Engineer: How does a nanobody grip a surface where greasy side chains lie beside charged ones and exposed backbone? That is the problem at this site on a PDZ domain-containing protein from Alphaproteobacteria.

The target is: MAAVGGGILLLHTGPPKTPPAPPRDRLGILSAPPEASARAGGVLISKVRRGGPASSAGLMTGDVVVEFAGERTQRREDLLRVIAATPPGSFVPISYRRRDETLLTVMRLP

The starting nanobody is: QVQLVETGGGLVQPGGSLRLSCTASGFTVDDYYMTWYRQAPGKQRELVAVISRYSDISNYTDSVRGRFTISRDNTKNMVYLQMNSLKPEDTAVYYCNVYKGTSWGQGTQVTVSS

A model of the two together, with the target as the first chain:
């Protein structure tokens, strides 16, 4: 059975191409557990990495992401799916709730 | 079929104002995030402004924040870009579109020159 990425190191005569990094948090956030996000009606941010894309876009702990790149986001899996489908360098609109306000920011997605 | 027609460009002096209009057909502008992009000679098309689909909340790239205002008129199925305090760096062809839209209009040329 085929192991996945390990086969790419065979037979290369030049430096091997770096294997694709596993999907990583391109936004620089952690999301709250599913039940807290479900109560919030979107993806509840539990942490924002300093200097990451979300921090630069003005997102904060406690924000609830309700749409990302034009797609509704109820769960972190929704975010990951949309991020994976979005080319690096794209400008991405993000709709989020903070307290009782709906806000919009734009992020360049690395 | 989706069509977008941009109008309102022109030649203005620095510090001047222009209002761009975008007439949309084949879809309803309040169902989508609507955007303005611009493309200067030799540069890639860049996002300028976006307006949310289920509220008129908007946002802007840093270089135009405080000077440009995106809005829409759902009655006329139109989107606007009010551009104030124009600078030579704003010189570009301006395009509107739905976010991630692949149908582009001809754009409208804005030239800011003293």
């Amino acid at each position: 059975m085929a192991a996945v990425g390990g086969g790419i190191l065979l037979l290369h005569t030049g430096p091997p191409k770096t294997p694709p990094a596993p999907p990583r948090d391109r936004l620089g956030i952690l999301s709250a557990p599913p039940e807290a996000s479900a109560r919030a009606g979107g993806v509840l941010i539990s942490k924002v990495r300093r200097g990451g894309p979300a921090s630069s876009a003005g997102l904060m702990t406690g924000d609830v992401v309700v749409e990302f790149a034009g797609e509704r986001t109820q769960r972190r899996e929704d975010l990951l799916r949309v991020i994976a489908a979005t080319p690096p360098g794209s400008f991405v609109p993000i709709s989020y709730r903070r307290r009782d306000e709906t806000l919009l920011t734009v992020m360049r997605l690395p | 079929q989706v069509q977008l027609v941009e109008t309102g460009g022109g030649l203005v002096q620095p510090g001047g104002s222009l209002r761009l209009s975008c007439t949309a057909s084949g879809f309803t502008v309040d169902d989508y995030y609507m955007t303005w992009y611009r493309q200067a000679p030799g540069k890639q098309r860049e996002l300028v402004a976006v307006i949310s689909r289920y509220s008129d909340i908007s946002n802007y790239t840093d270089s135009v924040r405080g000077r440009f205002t995106i809005s829409r008129d759902n009655t006329k199925n139109m989107v606007y870009l009010q551009m104030n305090s124009l600078k030579p760096e704003d010189t570009a062809v301006y395009y509107c579109n739905v976010y991630k839209g692949t149908s582009w209009g001809q754009g409208t040329q804005v030239t800011v020159s003293s």

Analyst: It has to cover the nonpolar parts without leaving polar groups buried and unpaired. The site is mostly strand, with the target's Phe91, Pro93 and Leu104 offering nonpolar surface and Glu67 and Glu101 carrying negative charge. Numbering is sequential along each chain, not by an antibody scheme. All structures and binding changes here are computed predictions, not observations. Each mutant is compared with the template, the best design so far.

Engineer: What happens on changing the binder's tyrosine 33 to tryptophan, in CDR1?

Analyst: Predicted binding is weaker. Tyr33 hydrogen-bonds to the target's Glu67 and Ser95 and lies against Glu67, Gly70, Pro93 and Leu104. Tryptophan is bulkier and lacks the hydroxyl, but the mutant cannot be placed reliably, so a poor fit is only an inference.

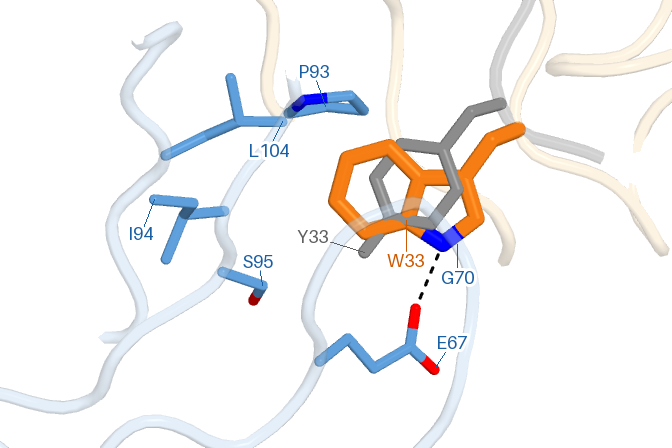
Tyrosine 33 to tryptophan near the target's Glu67, Pro93 and Ser95, with the old side chain gray, the new one orange and target residues blue. Throughout, dashed lines are the polar contacts of just the one model drawn; the text goes by what most predictions agree on, which may be fewer bonds.

Engineer: And tyrosine 33 to phenylalanine?

Analyst: It also ranks lower. Phenylalanine keeps the ring but has no hydroxyl to offer the target's Glu67 and Ser95. That may be the cost, though this pose is uncertain too.

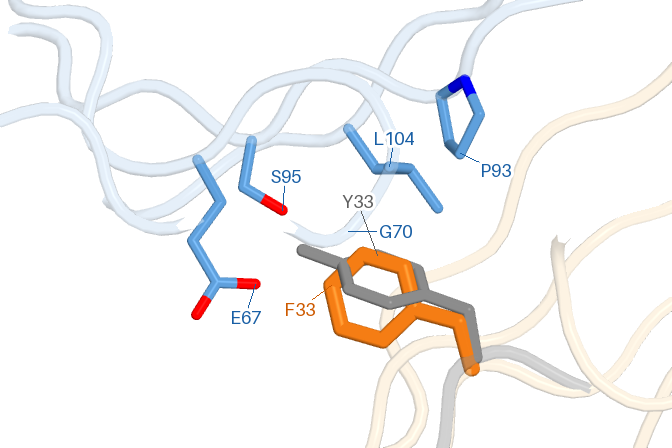
Tyrosine 33 to phenylalanine, laid onto the template's pose, near the target's Glu67, Pro93 and Ser95.

Engineer: What about asparagine 59 to histidine, in CDR2?

Analyst: Predicted binding is much stronger, and this mutant becomes the template. Asn59 touches the target's Leu104 and hydrogen-bonds to its backbone. His59 gives up that bond but lies along Leu104, Thr105 and Val106. Covering more of the strand with a flat ring plausibly outweighs the loss.

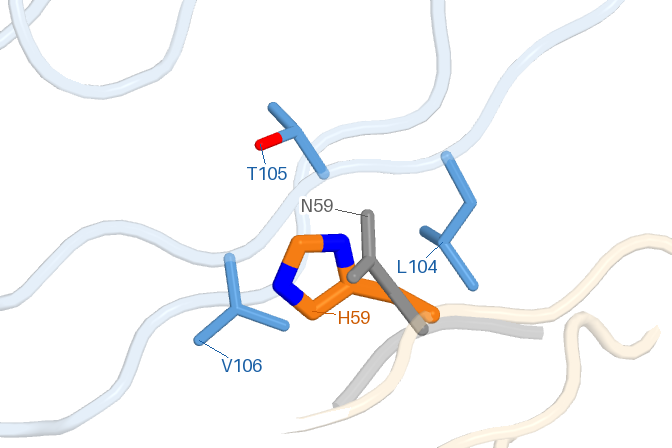
Asparagine 59 to histidine beside the target's Leu104, Thr105 and Val106.

Engineer: With His59 in place, how does tyrosine 33 to arginine fare?

Analyst: It comes out far behind in the prediction. Arginine might in principle pair with the target's Glu67, but no dependable pose emerges. A flexible, charged chain is probably a poor replacement for a ring that rests on the target's Gly70, Pro93 and Leu104 while presenting a hydroxyl.

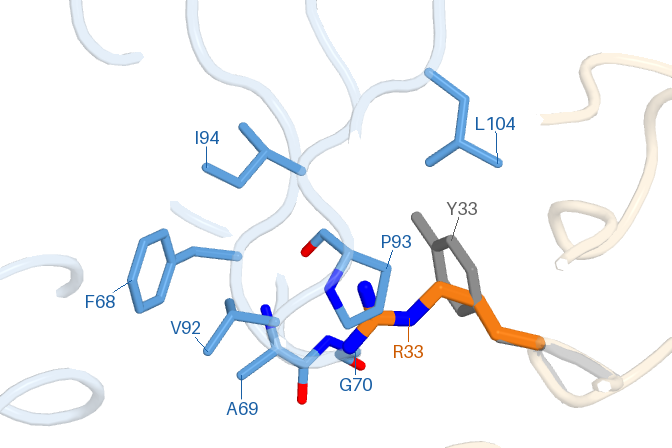
Tyrosine 33 to arginine, laid onto the template's pose, near the target's Gly70, Pro93 and Leu104.

Engineer: Over in CDR3, what does tyrosine 99 to lysine do?

Analyst: The substitution is computed to be highly unfavorable. Tyr99 rests on the target's Ala69 and Pro93 and hydrogen-bonds to the backbone of Phe91. Lys99 makes no lasting contact, presumably because this uncharged patch gives it little reason to leave the water.

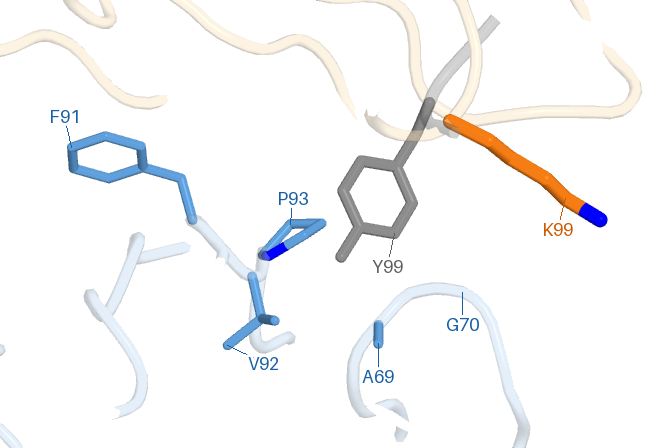
Tyrosine 99 to lysine near the target's Ala69, Phe91 and Pro93.

Engineer: What is tyrosine 33 to phenylalanine like on this template?

Analyst: Predicted binding is much weaker. Phe33 sits against the target's Glu67, Gly70, Pro93 and Leu104, and the binder's His59 even gains a hydrogen bond to the Leu104 backbone. However, the bonds to Glu67 and Ser95 are gone. With the ring still seated, the missing hydroxyl is the likely cause.

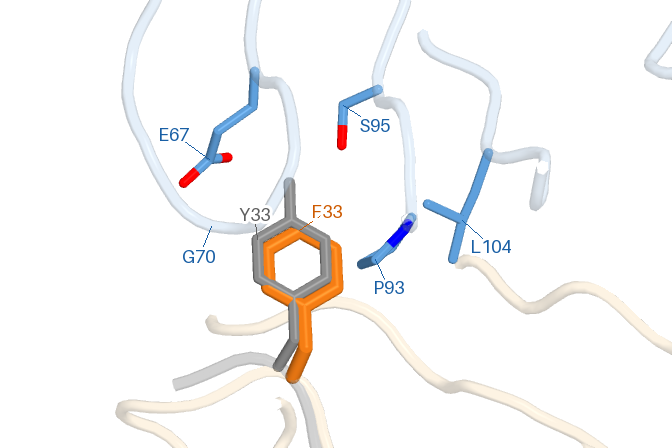
Tyrosine 33 to phenylalanine among the target's Glu67, Gly70, Pro93, Ser95 and Leu104.

Engineer: And histidine 59 to methionine?

Analyst: That mutant ranks far lower. Met59 touches the target's Leu104, Thr105 and Val106 just as histidine does, so the contacts don't explain the drop. Reaching those residues is apparently not enough, and the ring's rigidity or polarity may matter.

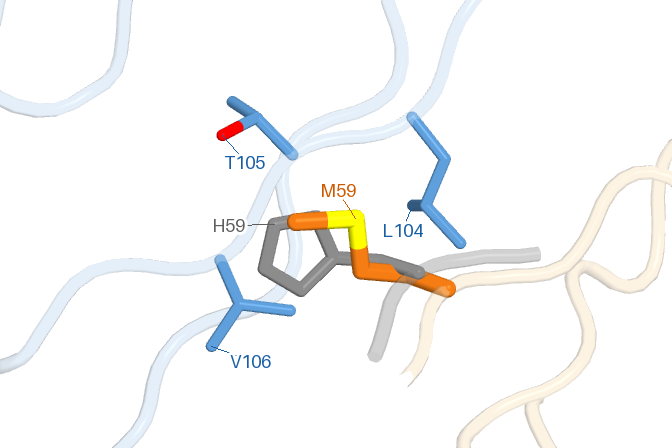
Histidine 59 to methionine beside the target's Leu104, Thr105 and Val106.

Engineer: How about tyrosine 99 to glutamate?

Analyst: It falls far behind in the prediction. Glu99 only grazes the target's Ala69, Gly70 and Pro93, the bond to the Phe91 backbone disappears, and the nanobody shifts. Its His59 picks up a hydrogen bond to the target's Leu104 backbone, evidently too little to compensate. Since either charge fares poorly, position 99 seems to need tyrosine's broad, neutral ring.

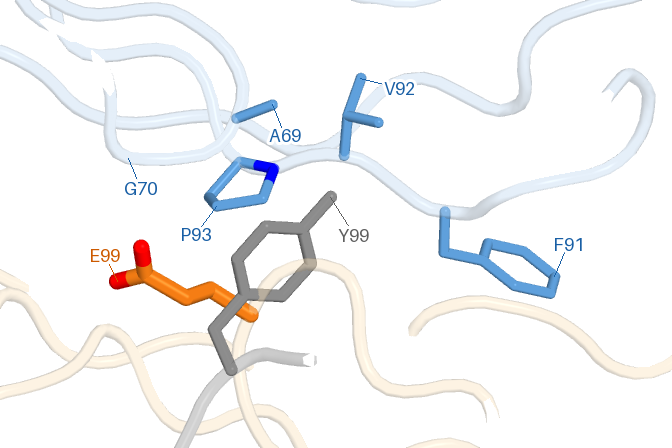
Tyrosine 99 to glutamate near the target's Ala69, Phe91 and Pro93.

Engineer: Back in CDR2, what comes of isoleucine 57 to lysine?

Analyst: Predicted binding is stronger, and Lys57 joins the template. Ile57 lies against the target's Thr102, Leu103 and Leu104, whereas lysine keeps only Thr102, so packing doesn't account for the gain. A positive charge near the target's Glu101 could help, although this mutant shows no salt bridge there.

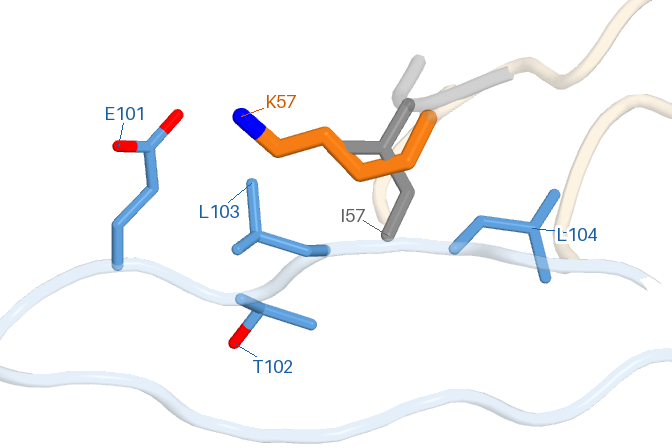
Isoleucine 57 to lysine near the target's Glu101, Thr102, Leu103 and Leu104.

Engineer: What about arginine 53 to asparagine, in the same loop?

Analyst: This one is computed to be unfavorable. Arg53 forms a salt bridge with the target's Glu67, which the shorter, neutral asparagine hardly reaches. The binder's Tyr54 gains contact with the target's Val66, Glu67 and Thr102, while its Tyr33 stops packing against Glu67. The new contacts seem not to repay the lost charge pair.

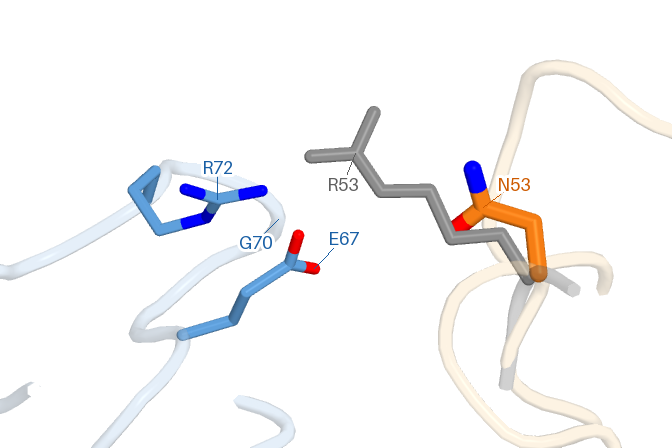
Arginine 53 to asparagine near the target's Glu67, Gly70 and Arg72.

Engineer: Suppose aspartate 30 to glycine, serine 52 to alanine and aspartate 56 to glycine come together.

Analyst: The combination ranks higher, and all three are carried forward. In CDR2, Ser52 only brushes the target's Ser95 and Leu104, while Ala52 settles against Leu104, a natural partner for a methyl group. Positions 30, in CDR1, and 56, in CDR2, have no persistent target contact before or after. Removing their negative charges might ease the approach to the target's glutamates, but no substitution can be credited alone.

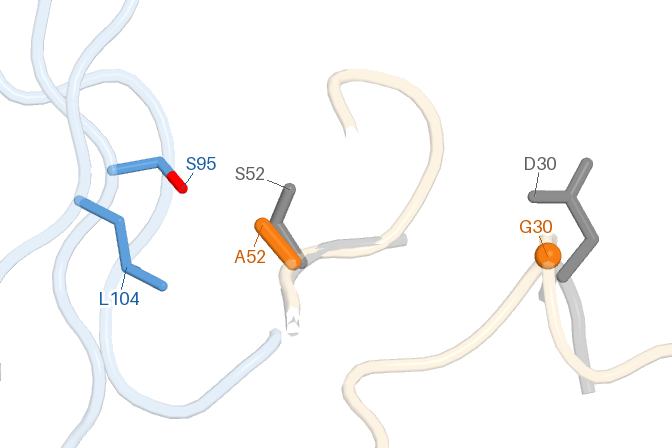
Serine 52 to alanine and aspartate 30 to glycine, with the target's Ser95 and Leu104.

Engineer: How does valine 50 to glutamine, in CDR2, compare?

Analyst: Predicted binding is far weaker. Val50 makes a nonpolar contact with the target's Leu104. The mutant has no trustworthy pose, so I can only infer that a longer, polar side chain is ill suited to that spot.

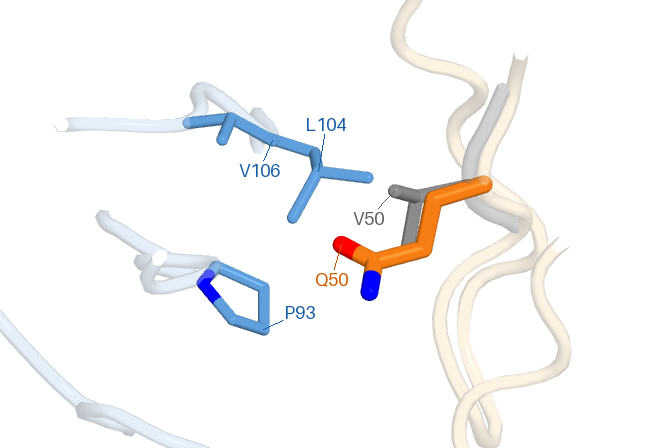
Valine 50 to glutamine, laid onto the template's pose, near the target's Pro93, Leu104 and Val106.

Engineer: And alanine 52 to threonine?

Analyst: It comes out behind in the prediction. Thr52 still touches the target's Leu104, but the binder's Tyr33 loses its own contact there, and Lys57 loses a salt bridge that it makes with the target's Glu101 in the current template. The branched side chain may be nudging its neighbors out of place.

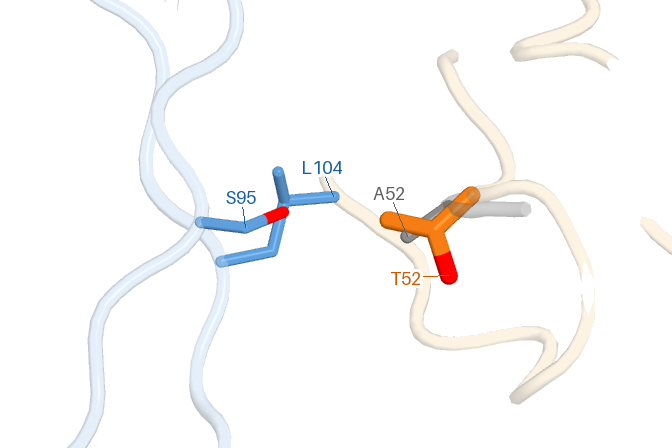
Alanine 52 to threonine beside the target's Ser95 and Leu104.

Engineer: What does tyrosine 33 to phenylalanine give with the newer substitutions around it?

Analyst: Again it ranks far lower. The ring keeps its contacts with the target's Glu67, Gly70, Pro93 and Leu104, and only the hydrogen bonds to Glu67 and Ser95 vanish. That strengthens the case for the hydroxyl, since covering a carboxylate without giving it a partner is generally costly.

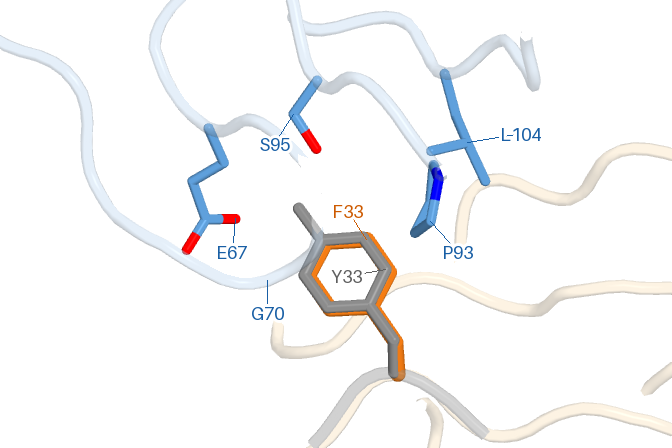
Tyrosine 33 to phenylalanine with the target's Glu67, Gly70, Pro93, Ser95 and Leu104.

Engineer: What about serine 58 to methionine, in CDR2?

Analyst: Predicted binding is essentially unchanged, so the template stays. Both side chains merely skim the target's Leu104, suggesting that the extra length points away from the interface.

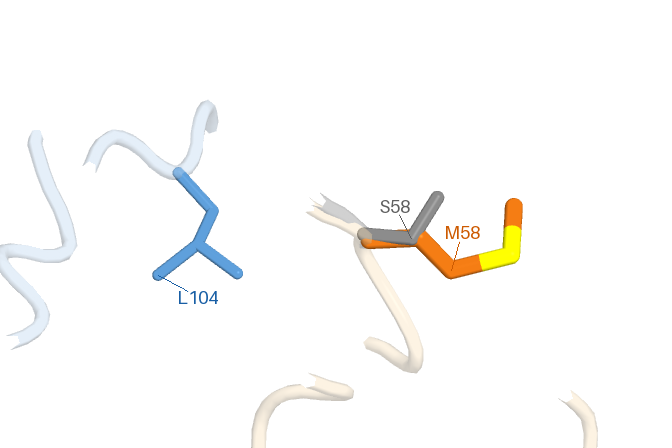
Serine 58 to methionine near the target's Leu104.

Engineer: How does alanine 52 to proline do?

Analyst: It is computed to be strongly unfavorable. Pro52 still meets the target's Leu104, but the binder's framework Leu47 comes off the target's Phe91, and Lys57 comes off Thr102. Proline restricts the backbone and removes an amide hydrogen, so it may distort CDR2. As with threonine, the losses appear at other positions.

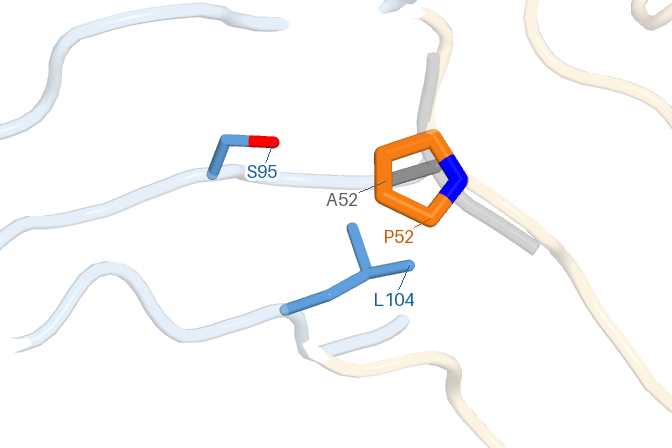
Alanine 52 to proline beside the target's Ser95 and Leu104.

Engineer: And serine 58 to alanine?

Analyst: It ranks about level with the template and is not kept. Ala58 has the same marginal contact with the target's Leu104. Neither adding bulk nor removing the hydroxyl seems to matter here.

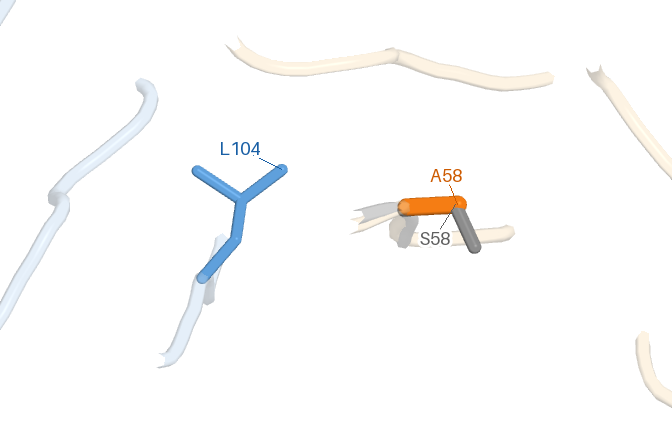
Serine 58 to alanine near the target's Leu104.

Engineer: Which design is best overall?

Analyst: The one carrying Gly30, Ala52, Gly56, Lys57 and His59. Its predicted binding is much stronger than the starting nanobody's, and its interface is modelled with confidence.

Its sequence is: QVQLVETGGGLVQPGGSLRLSCTASGFTVGDYYMTWYRQAPGKQRELVAVIARYSGKSHYTDSVRGRFTISRDNTKNMVYLQMNSLKPEDTAVYYCNVYKGTSWGQGTQVTVSS

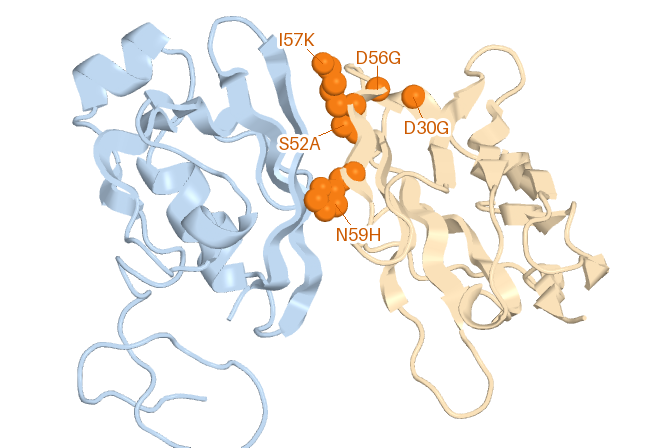
The whole final complex, with the target pale blue, the binder pale orange and side chains that differ from the start as orange spheres.

Engineer: So what does this target want from a binder?

Analyst: The predictions favor tyrosine at binder positions 33 and 99, both resting on the target's Pro93. Tyr33 also hydrogen-bonds to the target's Glu67 and Ser95, and Tyr99 to its Phe91 backbone. Around the target's Leu104 they favor compact, nonpolar Val50 and Ala52, though alanine's gain over serine is not isolated, with His59 extending along the strand to Val106. They also favor positive charges where glutamates are in reach, with Arg53 meeting the target's Glu67 and Lys57 its Glu101.

The binder's Leu47, against the target's Phe91 and Val106, and Lys100, bonded to its Ala69 backbone, complete the modelled interface but are untested. Position 58 looks tolerant. The predictions argue against removing the hydroxyl at 33, placing a charge at 33 or 99, or losing the charge at 53, and against glutamine at 50, threonine or proline at 52, and methionine at 59.